Scientist: The target is a leucine-rich repeat-containing protein from Roseivirga pacifica.

Target sequence: MPKMDRKEKRFWELFHGFKNEKAIPEVTDRLFYKEMELYDEHLEYISRRVKKVDRLEMNETYVTDTGLEALTKMERIKELQLKSLEGVTDAAIPVLSQIKGLELLHLGGTSVTVNGAKGLSAAANLNRLILSRGNATDAEIEALKAALPNCDVAVNP

Starting binder: NEEIYEKIKEELREMIKKGVFNEEDFSQKYKVQNAMMKYEEAEDDGADDEELEKILEKLIEYYNKLVELVYR

Computed backbone of the complex, before any changes:
């Protein structure tokens, strides 16, 4: 396990109160970062230390498509909530589909479109998807549901 | 500057350890944590005392409000 540099050490101490590498759990049930100044570089710190998490929530933070690549390094994320992340777009869909063990994905308030979300057919374990309607037609919503036949899809106004 | 900052940092860590926060406190707690992050990042980037003092003023404001919410 690599030693923490100063920036990573600050992240763990200030966000979580963890003073050293040994305090950071490799397996945990929840990491919650609502409304924090969480940026893409912080996801590198998380993915370096935490291997499995049940719920990873970063609603209303500053993470973008680029930062999400770090999450593919983790061994399992069951639920991922990215609410209101305007920097998360259809470009993230291939990356999100590679996240291991992903069962629930919340994309409400992101820049992901109903049509773009069809690419989540590649996410083998996904069974719950929440996203915003945007400008989608009823036909486009039905096409998304048809592309994800084993997934409960909620399209919010 | 540094003495005040370190006092707030230790007090917040003790509050986290003791589990004193209700769900409605989390937004204000995160404002404090974000301001602490900005202070330490500015320090690493070589910010002068005036710049650090401005960040500290915001941190103190946020921290006092958090204490009021938690212990009122």

All structures and binding effects here are computed, with nothing measured at the bench.

What happens with methionine in place of the binder's Tyr5 and isoleucine in place of its Tyr30?

Colleague: The pair is computed to be strongly unfavorable. Tyr5, in helix 1, only grazes target Leu14, while Tyr30, in helix 2, rests against target Phe32, Lys34 and Met36. The variant has no reliable bound structure. Losing the Tyr30 packing may matter, but the two mutations cannot be judged separately.

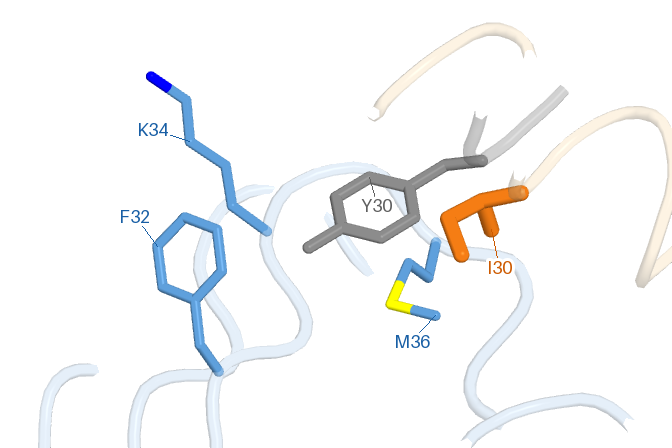
Isoleucine in place of binder Tyr30, with the old side chain gray, the new one orange, and target Phe32, Lys34 and Met36 blue. The close-ups each come from a single predicted structure, whose polar contacts are dashed; the text counts only contacts that most of the models share.

Scientist: And asparagine in place of Tyr30, on its own?

Colleague: That is computed to be favorable, and it becomes the template for further mutations. Asn30 gives up the ring's broader packing but still touches target Met36, and it hydrogen-bonds to the backbone of target Lys34. A small amide that pairs with exposed backbone seems to suit this spot better than a large ring.

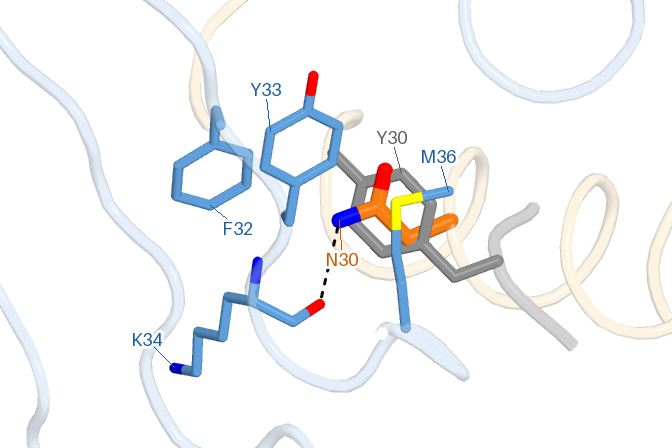
Asparagine in place of binder Tyr30, with target Phe32, Tyr33, Lys34 and Met36.

Scientist: What about arginine in place of the binder's Glu41?

Colleague: It is computed to be unfavorable, so the template stands. Glu41, in helix 2, only brushes target Arg10, whereas arginine lies against target Tyr39. Bringing a positive charge near Arg10 may cost more than the new contact returns.

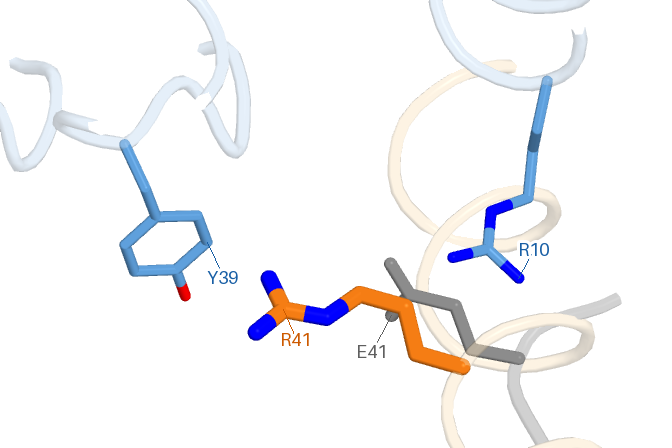
Arginine in place of binder Glu41, with target Arg10 and Tyr39.

Scientist: Suppose we have lysine in place of Asn22 and valine in place of Ser27.

Colleague: Together they are computed to be favorable, and both enter the template. Position 22, in a loop, makes no lasting target contact before or after. Ser27, in helix 2, has none in the preceding template either, but valine nestles against target Phe32, Lys34 and Glu35. That added packing is a plausible cause, though no variant isolates it.

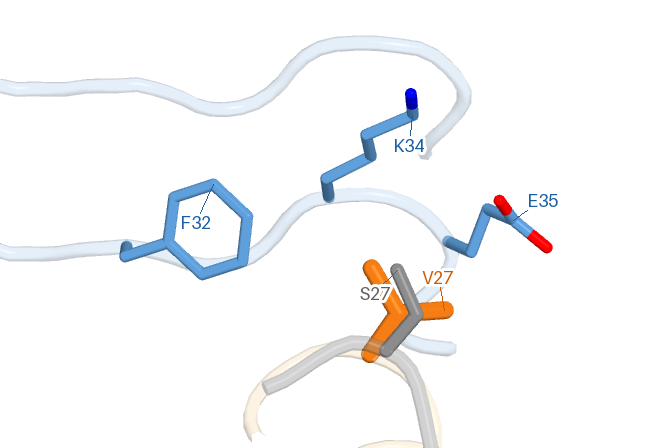
Valine in place of binder Ser27, with target Phe32, Lys34 and Glu35.

Scientist: How does serine in place of Asn34 fare?

Colleague: The mutation is computed to be about neutral, and Asn34 stays. From helix 2, the asparagine hydrogen-bonds to the backbone of target Glu35 and Glu37 and touches target Met36 and Glu37. Serine keeps only the Glu37 contacts. Among other shifts, binder Lys31 gains a salt bridge to target Glu35, which may offset the loss.

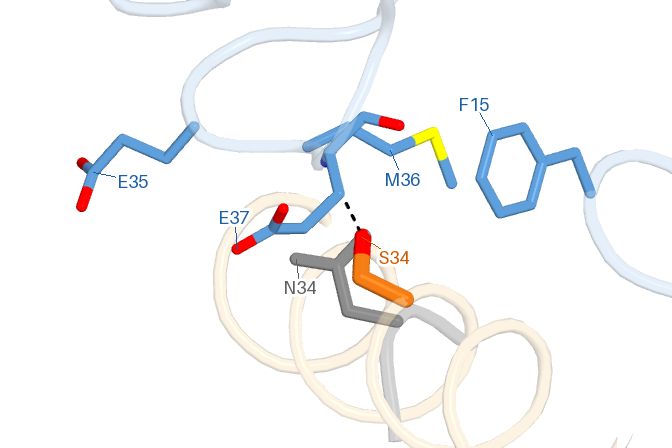
Serine in place of binder Asn34, with target Phe15, Glu35, Met36 and Glu37.

Scientist: And valine in place of the binder's Met36?

Colleague: This one is computed to be highly unfavorable. The methionine extends from helix 2 onto target Leu14, and with valine the binder cannot be placed with confidence. Valine is shorter and branches close to the backbone, so it may both miss the leucine and suit the helix less well.

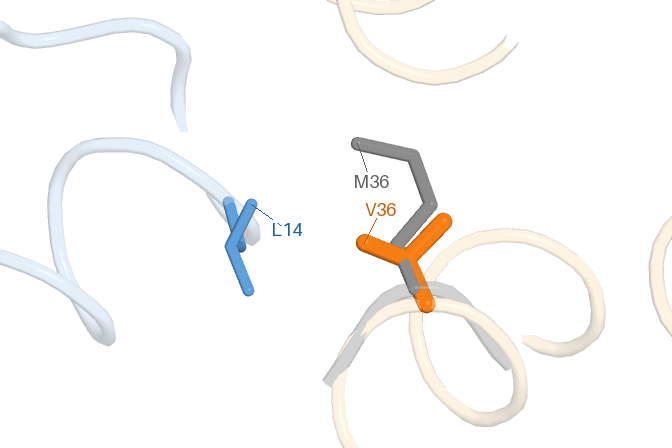
Valine in place of binder Met36, with target Leu14.

Scientist: What does leucine in place of Ile16 do?

Colleague: Essentially no change is computed, so the template keeps isoleucine. Either side chain on helix 1 only skims target His16 and Gly17. A swap between similar residues at the edge of the interface probably has little to disturb.

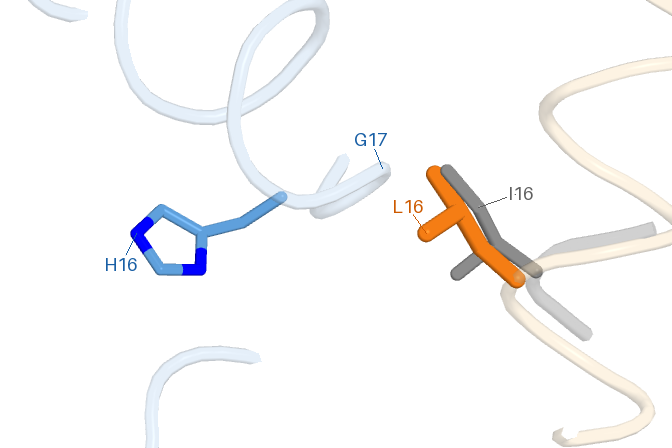
Leucine in place of binder Ile16, with target His16 and Gly17.

Scientist: What about proline in place of Met37?

Colleague: Proline is computed to be strongly unfavorable. Met37 lies across target Arg10, Leu14 and Phe15, and proline keeps only the latter two, although binder Ile16 now meets target His16. Proline also lacks the backbone NH needed for helical hydrogen bonding, so it may strain helix 2.

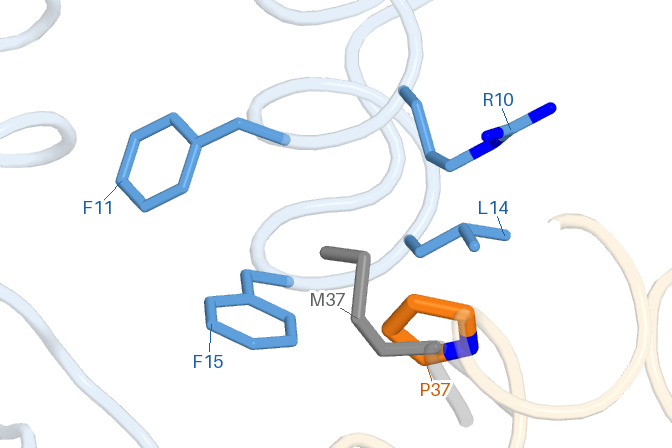
Proline in place of binder Met37, with target Arg10, Phe11, Leu14 and Phe15.

Scientist: Take methionine in place of Glu23, with leucine in place of Gln33.

Colleague: That combination is computed to be very unfavorable. In the template's helix 2, Glu23 forms a salt bridge with target Arg30. Gln33 hydrogen-bonds to the backbone of target Leu14 and Phe15 and rests on target Phe15 and Met36. No dependable complex emerges for the variant. Neither nonpolar replacement could supply those polar links, so either mutation might be responsible.

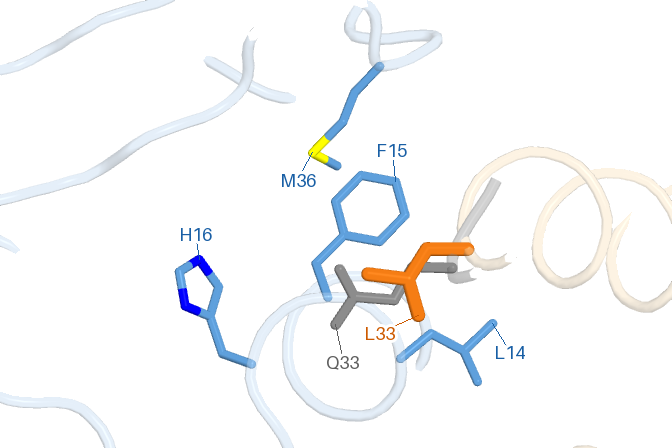
Leucine in place of binder Gln33, with target Leu14, Phe15, His16 and Met36.

Scientist: And leucine in place of Asn30, with aspartate in place of Glu40?

Colleague: These too are computed to be strongly unfavorable, and the binder's placement is uncertain. Leucine cannot reproduce the hydrogen bond from Asn30 to the backbone of target Lys34. Glu40, further along helix 2, leans on target Arg10 and Leu14, which a shorter aspartate may struggle to reach. The share of each mutation is unknown.

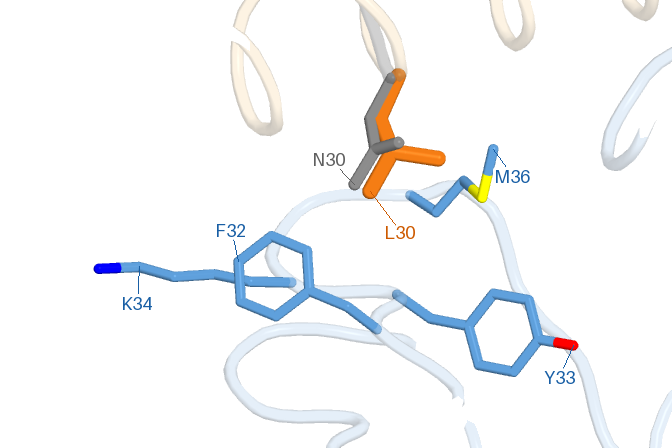
Leucine in place of binder Asn30, overlaid on the earlier design's pose, with target Phe32, Tyr33, Lys34 and Met36.

Scientist: What happens with phenylalanine in place of Arg13?

Colleague: It is computed to be favorable and joins the template. Arg13, in helix 1, sits against target Lys19, putting two positive charges close together. Phenylalanine settles instead on target Glu13 and Leu14, so it may both relieve repulsion and cover nonpolar surface. Binder Asn30 gains a hydrogen bond to the backbone of target Phe32, Asn34 gains one to target Glu37, and Lys31 now touches target Glu35, while binder Lys9 and Val27 lose some packing.

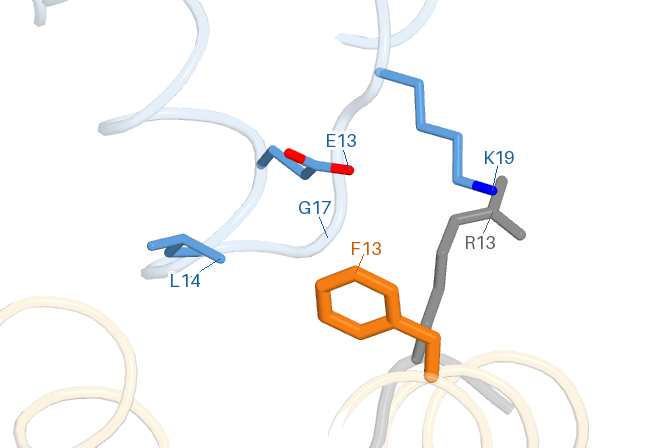
Phenylalanine in place of binder Arg13, with target Glu13, Leu14, Gly17 and Lys19.

Scientist: How about alanine in place of Lys9?

Colleague: The effect is computed to be sharply unfavorable. Lys9, in helix 1, makes a salt bridge to target Glu13, whereas alanine holds no stable contact. Binder Phe13 also loses its contact with that glutamate, which suggests the lysine helps anchor this part of the helix.

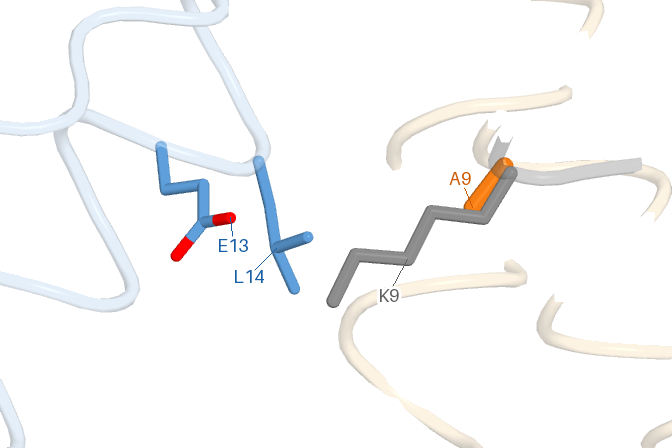
Alanine in place of binder Lys9, with target Glu13 and Leu14.

Scientist: And lysine in place of Val27, plus arginine in place of Lys31?

Colleague: The variant is computed to be highly unfavorable. Lys27 gains a salt bridge to target Glu35 but gives up valine's contact with target Phe32. One helical turn along, Arg31 loses the contact Lys31 has with target Glu35. The newer hydrogen bonds from binder Asn30 and Asn34 go too. The added charge pair apparently cannot compensate, though neither mutation can be singled out.

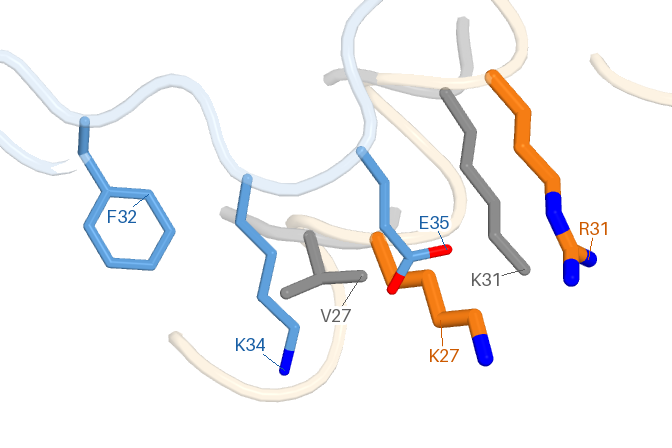
Lysine in place of binder Val27 and arginine in place of binder Lys31, with target Phe32, Lys34 and Glu35.

Scientist: What does asparagine in place of Asp44 do?

Colleague: It is computed to be unfavorable by a wide margin. Asp44, in helix 2, forms salt bridges with target Arg6 and Arg10, while asparagine makes only glancing contact with Arg10. The two side chains are similar in size, so the missing negative charge is the likely reason.

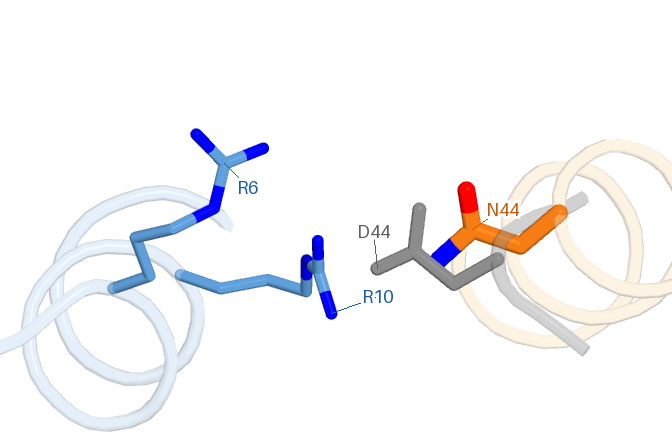
Asparagine in place of binder Asp44, with target Arg6 and Arg10.

Scientist: And aspartate in place of the binder's Glu41?

Colleague: That is computed to be strongly unfavorable. Aspartate forms a salt bridge with target Arg10, which glutamate hardly reaches. Elsewhere some packing is gained and some lost, and binder Asn30 and Asn34 drop their newer hydrogen bonds. The contacts do not clearly explain so large a penalty.

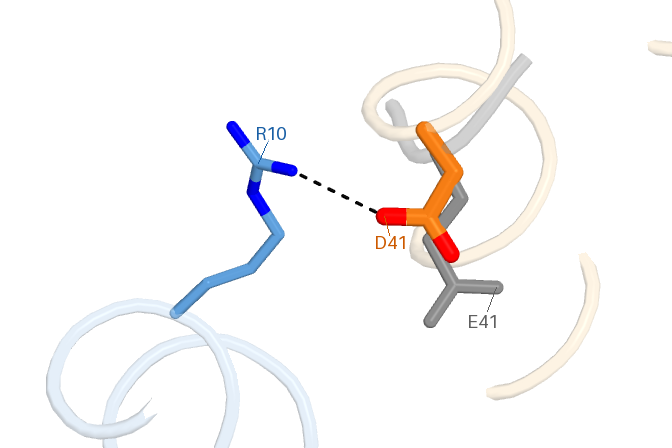
Aspartate in place of binder Glu41, with target Arg10.

Scientist: What about threonine in place of Gln33?

Colleague: Threonine is computed to be very unfavorable. It touches target Leu14 and Phe15 but loses glutamine's hydrogen bonds to their backbone, along with the contact to target Met36. It is probably too short to make the same links, and a new bond from binder Lys29 to the backbone of target Phe15 does not appear to make up for them.

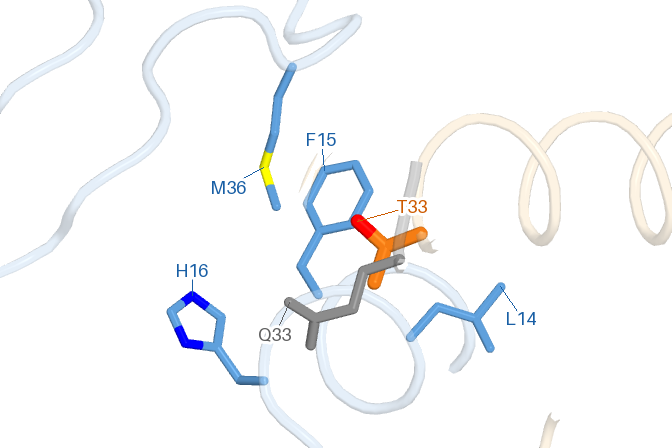
Threonine in place of binder Gln33, with target Leu14, Phe15, His16 and Met36.

Scientist: Which design comes out best overall?

Colleague: The one with phenylalanine in place of Arg13, lysine in place of Asn22, valine in place of Ser27 and asparagine in place of Tyr30. It is computed to be far more favorable than the starting binder, and its interface is predicted with confidence.

Final binder: NEEIYEKIKEELFEMIKKGVFKEEDFVQKNKVQNAMMKYEEAEDDGADDEELEKILEKLIEYYNKLVELVYR

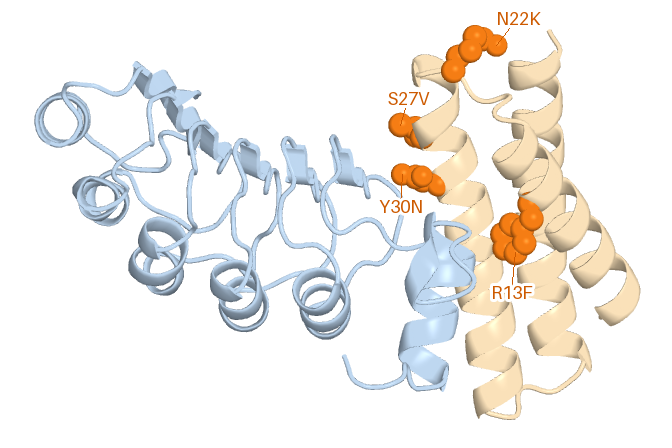
The whole final complex, with the target pale blue, the binder pale orange, and side chains that differ from the start as orange spheres.

Scientist: So what does this target want from a binder?

Colleague: The predictions favor amides along helix 2 that hydrogen-bond to the target's backbone: Asn30 to target Phe32 and Lys34, and Gln33 to target Leu14 and Phe15. Asn34 does the same with target Glu37, though serine serves about as well.

Around these, they favor nonpolar packing. Binder Phe13 and Met37 cover the area around target Leu14, binder Phe26 and Val27 meet target Phe32, and methionine is much preferred to valine at binder position 36.

They also favor complementary charges, especially a positive Lys9 for target Glu13 and a negative Asp44 for target Arg6 and Arg10. Binder Glu23, Lys38 and Glu40 pair with target Arg30, Glu37 and Arg10 respectively, although their individual worth is not isolated.

The predictions argue against proline at binder position 37, a shorter side chain at 33, removing the charge at 9 or 44, and probably a positive charge beside target Lys19. Binder position 41 does better with glutamate than with arginine or aspartate, even though each of those adds a contact.